Mutating a minibinder against a Desulfurella oxidoreductase domain

The target, a pyruvate/ketoisovalerate oxidoreductase catalytic domain-containing protein from Desulfurella: MKIVLLGRGGEGVLYLSRLIIKLFGDQNILSSEIHGMAKKGGLVEVHLKIGNYKSPVIGYKKADLVVLLNNFFEKLGFAYSQNVIYLSNDELDYITKANPKMLNIYMFGKLAKKLNVNYKKALSLIDQKNYEFFNKGYNNDIQ

The 76-residue starting binder: DELALIMDEDGRWHVIDPETGRMKPVDLDEDNDDDDVRVKLRDKRRLGEGEFEIEIDIKYNGKETTIIIRIPRIDR

Here is the predicted structure of the unmutated complex.
């Protein structure tokens, strides 16, 4: 399984990647990171290959899933895959008003649902104080 | 203001403008200057067993950035 995570510095892209790595920790995982050093909040890409892969870099149209932590990178996301998980304007508004630091935990919840992973295993990887945000992402329940 | 790098099917790197989706092939192993694109390798470091880091200055489509490619080893 080949996943590309896209976001800006400070949006918790690396933290989300570590959660995914722990979630699939029974499998072989290769990763790579690409950092843009544009003036403020440069692009952060994490490429994850879960399974028996030899190269850690994911190429053009070769991702099974793209995870957008920032919708600015939508076109880059579609360069990697047709299967892109992102945050709607309503979800972004909710997270920003409630707690902008929880963007990655909310997305981890969405991702856990999308990938049909064991719910209890996913919860075991996060702090109990973050369960509410994880569950809102998992259930798509921001109302 | 952002540029990215993406590898094609043949293993060739391309610069991509994430705002437009426009792409152009680049060579990261040597300094090249083209009418549309300039690439300068700033540093290439071996960080340990199978880990390395490449630092590149790139100009494309009126934009300029430094891109860092890091391949961390994930063992257990």
């Amino acid at each position: 399984m080949k996943i590309v995570l896209l976001g800006r510095g400070g949006e918790g892209v690396l933290y989300l990647s570590r959660l995914i790595i722990k979630l699939f920790g029974d499998q072989n995982i290769l990763s790579s990171e690409i950092h843009g050093m544009a003036k403020k909040g440069g692009l952060v890409e994490v490429h994850l290959k879960i399974g028996n892969y030899k190269s850690p870099v994911i190429g053009y149209k070769k991702a099974d899933l793209v995870v957008l932590l920032n919708n600015f990178f939508e076109k880059l996301g579609f360069a990697y895959s047709q299967n892109v998980i992102y945050l709607s304007n309503d979800e972004l508004d909710y997270i920003t008003k409630a707690n902008p630091k929880m963007l990655n935990i909310y997305m981890f919840g969405k991702l856990a649902k999308k990938l049909n992973v064991n719910y209890k295993k996913a919860l075991s990887l996060i702090d109990q104080k973050n369960y509410e945000f994880f569950n809102k992402g998992y259930n798509n329940d921001i109302q | 203001d952002e540029l990215a790098l993406i590898m094609d099917e043949d293993g060739r790197w391309h610069v991509i403008d994430p705002e437009t989706g426009r792409m152009k092939p680049v060579d990261l192993d040597e300094d090249n200057d083209d009418d549309d694109v300039r690439v300068k390798l700033r540093d290439k470091r071996r960080l340990g067993e199978g880990e390395f880091e490449i630092e590149i200055d790139i100009k494309y489509n009126g934009k300029e950035t430094t891109i860092i490619i890091r391949i961390p080893r994930i063992d257990r």

At the start, the binder's sixth strand paired with the target's backbone at Glu33, His35 and Met37. Its first three strands and nearby loops met the target's Arg8, Val57, Tyr60 and the stretch from Phe72 to Tyr80. All structures and all gains, losses and ties described here were calculated, not measured.

The first design was I6E/P18E. Binder Ile6 had rested against target Tyr60, Ala79 and Tyr80, and Pro18 against target Phe73. The predicted effect was strongly negative. No reliable binding arrangement emerged, perhaps because both mutations brought negative charge to largely nonpolar surfaces.

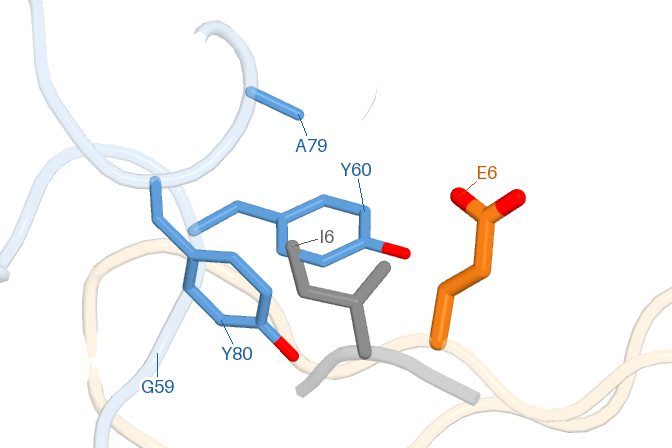
I6E beside target Tyr60, Ala79 and Tyr80, with the old side chain gray, the new one orange and target residues blue. Dashes in these pictures mark polar contacts in a single prediction; the text counts only contacts that most of the models share.

I6R/I69Y changed Ile6 together with Ile69, which lay on target Ile34. The calculation disfavored it. Arg6 hydrogen-bonded to target Tyr60 and Tyr80, and Tyr69 added target Ser32, but binder Ala4 and Ile16 lost target Leu76. The new polar bonds may not have repaid the lost hydrophobic contact.

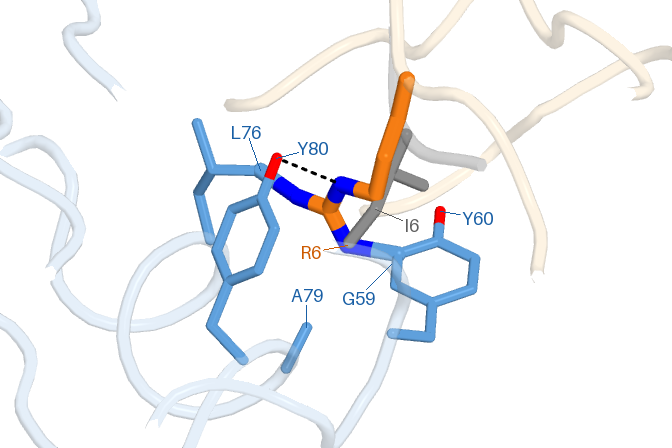
I6R among target Tyr60, Leu76, Ala79 and Tyr80.

In E9R/I68E, binder Glu9 had grazed target Lys62, while Ile68 had leaned on target Met37 and paired with the backbone of His35. This was a predicted loss. Glu68 kept the backbone bond but left Met37, and Arg9 put positive charge near Lys62; either could have hurt.

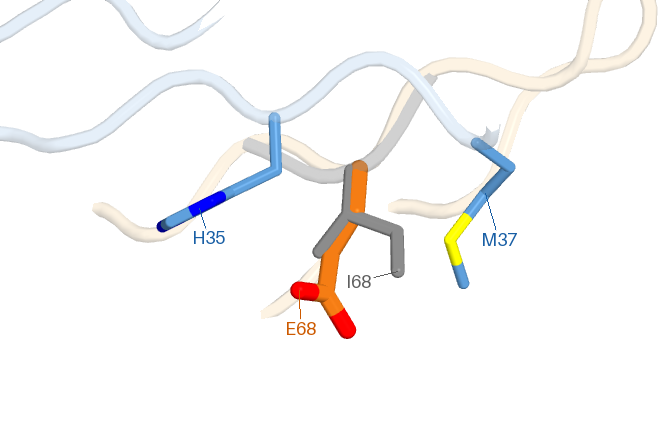
I68E with target His35 and Met37.

M7E/I67V altered Met7, which touched target Val57 and paired with the backbone of target Tyr60, and Ile67, which skimmed target Ile34 and His35. It was predicted to be damaging. Binder Glu9 gained a salt bridge to target Lys62, but both Glu7 and binder Trp13 were off Val57, suggesting that this valine prefers nonpolar cover.

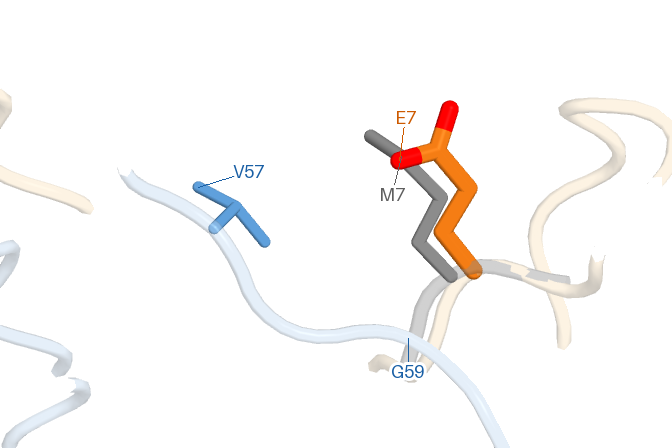
M7E near target Val57 and Gly59.

Next came E2Y/E49P. Binder Glu2 had formed a salt bridge with target Arg8, bonded to the backbone of Leu43 and touched Phe72 and Phe73; binder Glu49 had no lasting contact. The predicted effect was positive, and this design became the current lead. Tyr2 hydrogen-bonded to target Arg8 and the Gly41 backbone while lying against Gly42, Leu43 and both phenylalanines. A ring with a hydroxyl plausibly suits this mixed pocket, although Pro49, still away from the target, may also have contributed.

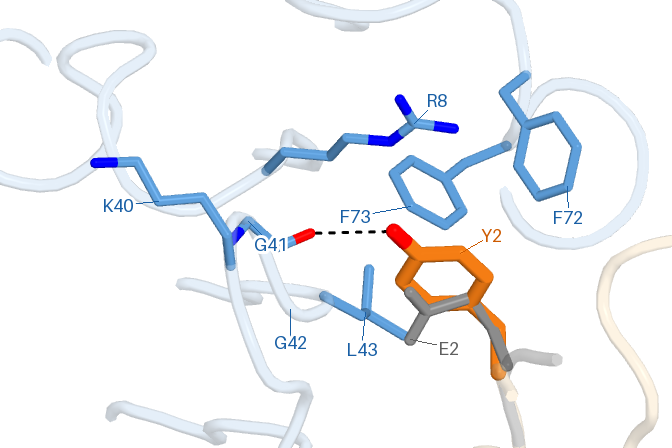
E2Y among target Arg8, Gly41, Gly42, Leu43, Phe72 and Phe73.

I6L/I71Q revisited Ile6 and replaced Ile71, then touching target Pro56. The pair was disfavored by the calculation. Gln71 kept Pro56, while Leu6 held both target tyrosines but missed Ala79, so leucine's different branching may fit less well.

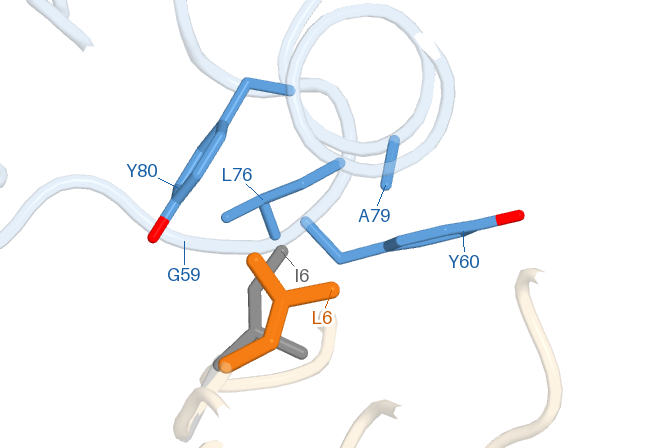
I6L beside target Tyr60, Ala79 and Tyr80.

E9H/E19D/M23I/I71K changed Glu9 and Ile71 along with Glu19, which met target Phe72 and Lys75, and Met23, which met target Tyr60. A large predicted loss followed. The binder could not be placed with confidence, leaving no contacts to single out a cause.

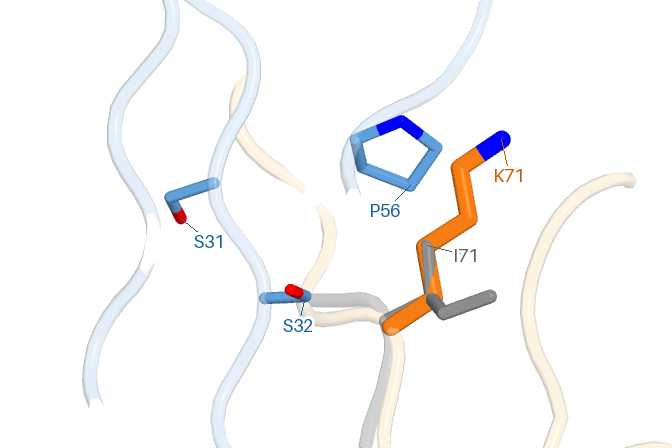
I71K near target Ser31, Ser32 and Pro56.

L3M/I68M put methionines in place of Leu3, at the fringe of target Leu43, and Ile68, on target Met37. The calculation strongly disfavored it. Met68 lay against target His35 instead of Met37, and binder Glu19 lost its backbone bond to target Lys75. Hydrophobicity alone seemed insufficient at position 68, though these shifts hardly explain so large a drop.

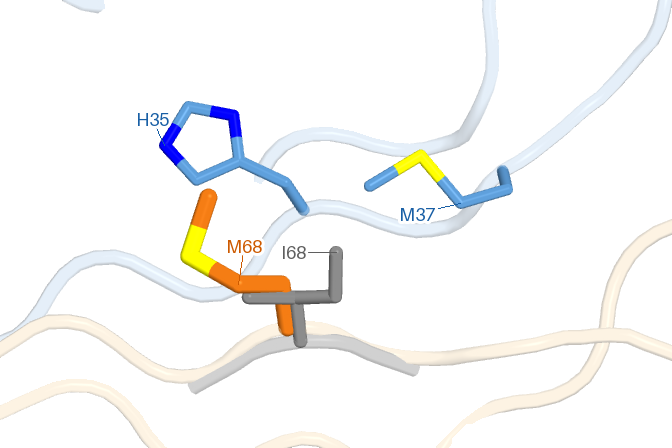
I68M with target His35 and Met37.

E9R/I69F replaced Glu9, near target Lys62, and Ile69, on target Ile34. This was predicted to be very damaging. Phe69 kept Ile34 and even reached target Val57, while Arg9 only brushed Lys62. The contacts offer no clear explanation.

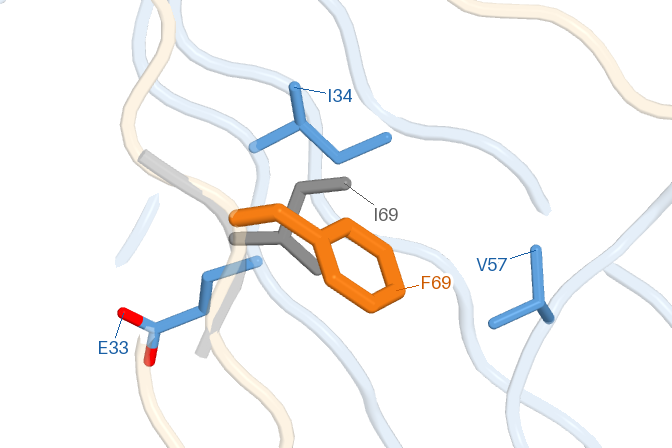
I69F near target Glu33, Ile34 and Val57.

Y2F/L5F/D8F/I74R changed Tyr2 in its pocket, Leu5 and Asp8 at the margins of target Tyr80 and Tyr60, and Ile74 on target Ile21. The predicted effect was sharply negative. No dependable complex was modelled. Phenylalanine lacks tyrosine's hydrogen-bonding hydroxyl, but the other mutations could equally be responsible.

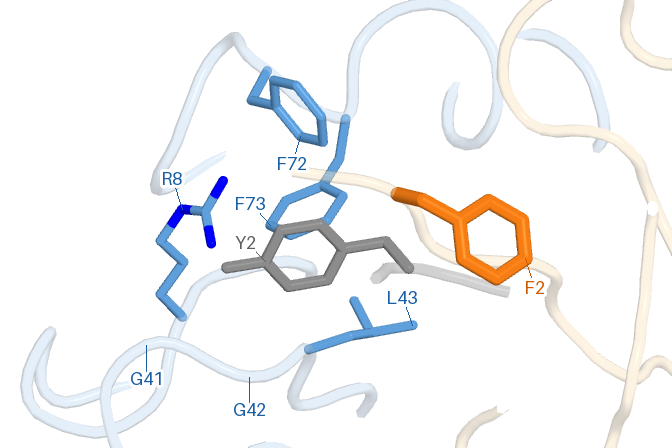
Y2F among target Arg8, Gly41, Leu43, Phe72 and Phe73.

I6L/E9D again changed Ile6, against the target's tyrosines, and shortened Glu9, near target Lys62. The result was a predicted loss. Asp9 formed a salt bridge with Lys62, and Leu6 touched target Leu76 and Tyr80 but not Tyr60 or Ala79. With both I6L designs falling behind, isoleucine looked the better shape, although the swap was never tested alone.

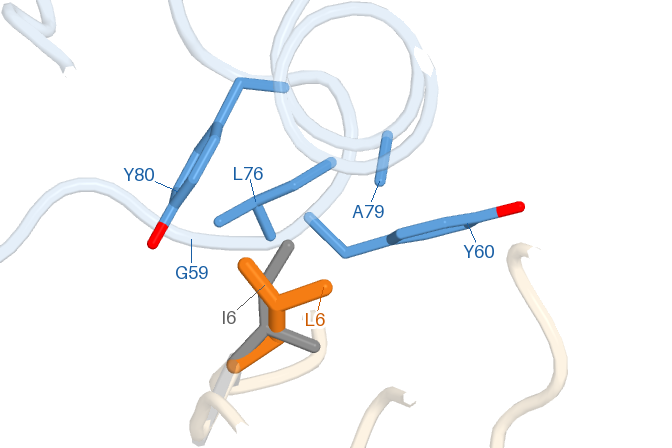
I6L with target Tyr60, Leu76, Ala79 and Tyr80.

Y2R/I69L replaced the binder's partners for target Arg8 and Ile34. It was heavily disfavored by the calculation. The binder's placement became uncertain; repulsion between binder Arg2 and target Arg8 is one possible reason.

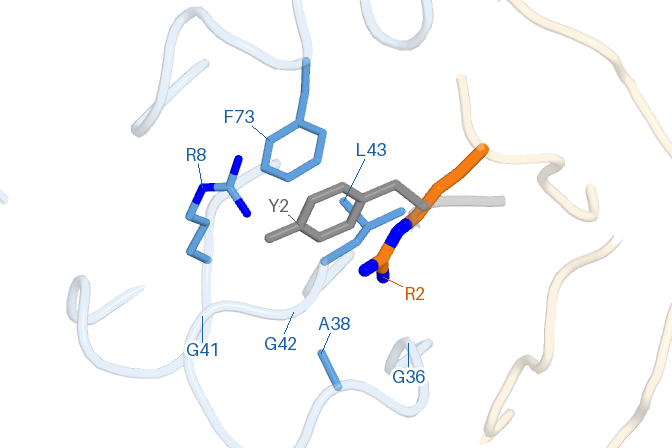
Y2R near target Arg8, Leu43 and Phe73.

A4R/E19D/M23Y/I68L changed residues touching target Leu76, Phe72, Tyr60 and Met37, respectively. The predicted loss was large. The binder shifted, Asp19 and Tyr23 held no stable contact, and Tyr2 lost its hydrogen bonds. Leu68, like glutamate and methionine before it, failed to keep Met37, hinting that isoleucine's shape matters here.

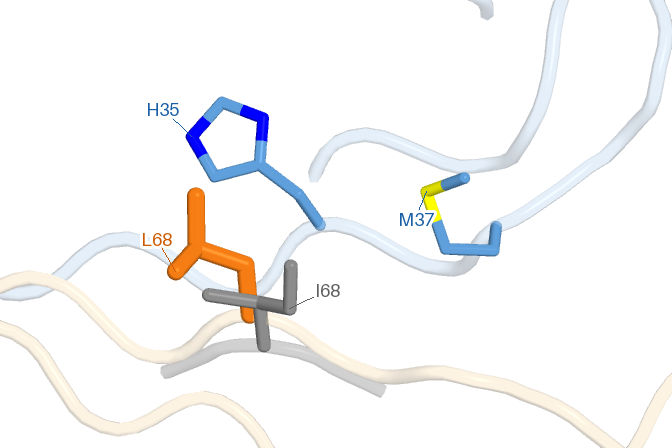
I68L with target His35 and Met37.

I6P/E9A/I68A/R70G altered Ile6, Glu9 and Ile68, along with Arg70, which paired with the backbone of target Glu33. The calculation rated it severely damaging. No trustworthy pose resulted. Proline and glycine tend to destabilize strands, and alanine removes most of Ile68's bulk, so several causes are plausible.

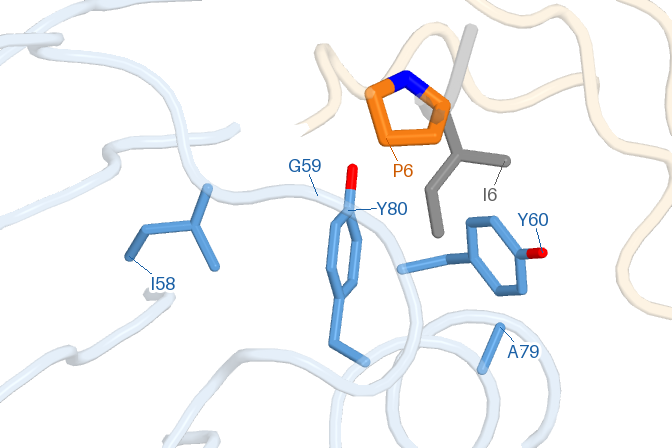
I6P beside target Tyr60, Ala79 and Tyr80.

In M7Y/I74Q, Met7 had by then held only its backbone bond to target Tyr60, and Ile74 had touched target Ile21. The pair was predicted to be tolerated, leaving the current lead in place. Tyr7 kept the backbone bond, while Gln74 traded Ile21 for target Leu30 and a bond to the Ser31 backbone, perhaps an even exchange.

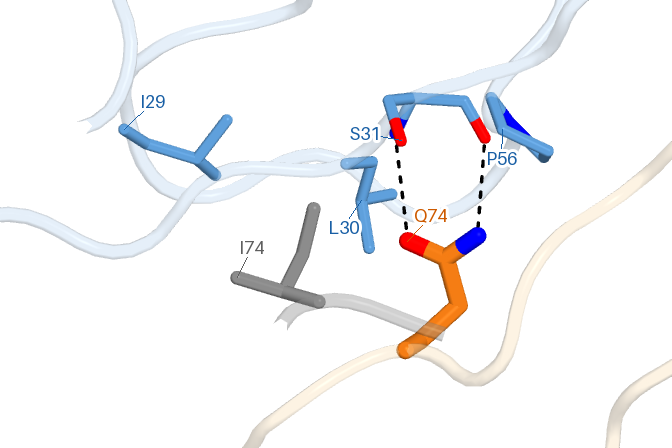
I74Q near target Ile29, Leu30 and Ser31, with the old binder overlaid on the new pose.

G21S/R70Q changed Gly21, just within reach of target Lys75, and Arg70, paired with target Glu33. The predicted effect was neutral, and neither mutation was kept. Gln70 preserved the pairing, which uses only backbone atoms. Binder Tyr2 lost its hydrogen bonds, possibly offset by new nonpolar contacts with target Ile34, Val57 and Leu76.

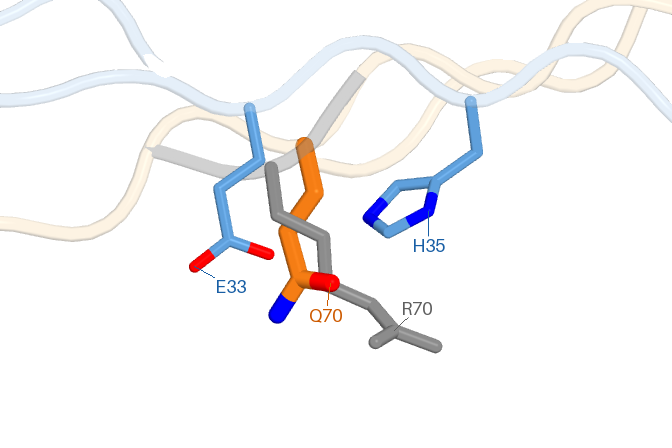
R70Q with target Glu33 and His35.

G21M/I71D/P72K/R76N replaced Gly21 near target Lys75, Ile71 on target Pro56, Pro72 against target Ser31 to Glu33, and Arg76, which had no persistent partner. A large predicted gain made this the current lead. Met21 covered target Lys75 and Leu76, Asp71 hydrogen-bonded to target Ser32, and Asn76 bonded to target Gly25 and Asn28. Lys72, which has the backbone NH that proline lacks, paired with target Ser31. Longer strand pairing probably helped, but no mutation was isolated. Binder Ile6 lost target Ala79, so that contact appears dispensable.

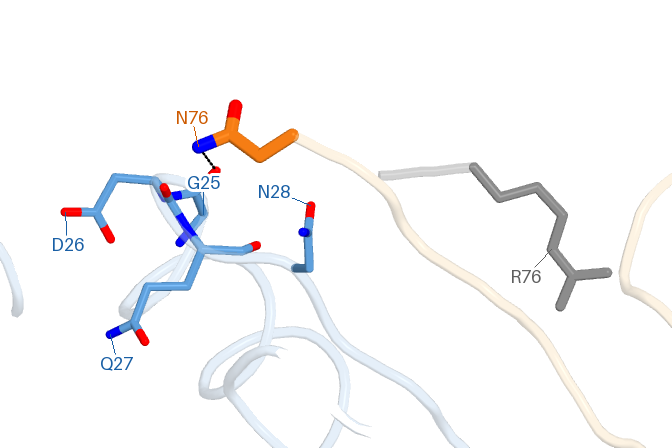
R76N beside target Gly25, Asp26, Gln27 and Asn28, with the old binder overlaid on the new pose.

A4G/T65M changed Ala4, loosely near target Leu43, Glu45 and Leu76, and Thr65, bonded to the backbone of target Met37. It was predicted to be advantageous and became the current lead. Met65 settled on target Gly36, and binder Leu5 gained contact with target Ile34 and a backbone bond to Glu45. Removing the methyl group at position 4 may have let the first strand sit closer.

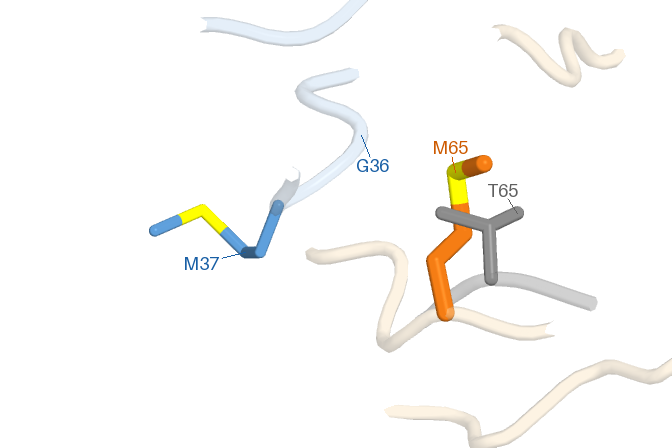
T65M with target Gly36 and Met37.

That design was the best overall, with a confidently modelled interface and a large predicted gain over the start. It carried E2Y/A4G/G21M/E49P/T65M/I71D/P72K/R76N: DYLGLIMDEDGRWHVIDPETMRMKPVDLDEDNDDDDVRVKLRDKRRLGPGEFEIEIDIKYNGKEMTIIIRDKRIDN

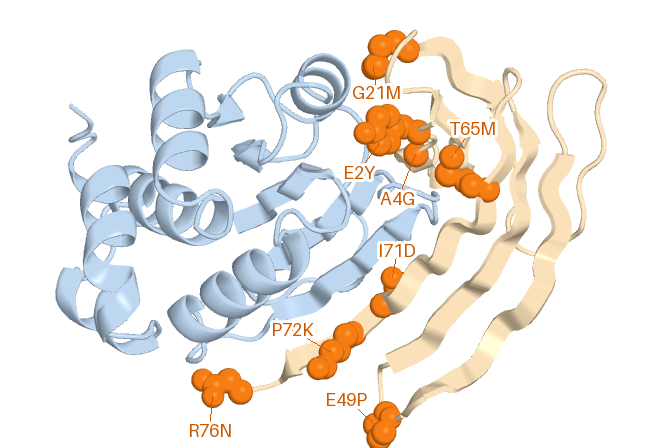
The final complex, with the target pale blue, the binder pale orange and side chains differing from the start as orange spheres.

For this target, the predictions favor a long paired strand, with binder positions 66, 68, 70, 72 and 74 bonding to the backbone of target Met37, His35, Glu33, Ser31 and Ile29. Along it they favor isoleucines at 68 and 69 for target Met37 and Ile34, methionine at 65, and polar Asp71 and Asn76; positions 70 and 74 tolerated glutamine. Elsewhere they favor binder Tyr2 between target Arg8 and the phenylalanines, Ile6 against target Tyr60 and Tyr80, Met7 and Trp13 over target Val57, and Ile16, Pro18 and Met21 around target Leu76. With the caution that mutations always came in groups, they argue against charge at binder positions 6, 7, 18 and 68, arginine at 2 or 9, proline within the contacting strands, and even conservative replacements of isoleucines 6, 68 and 69.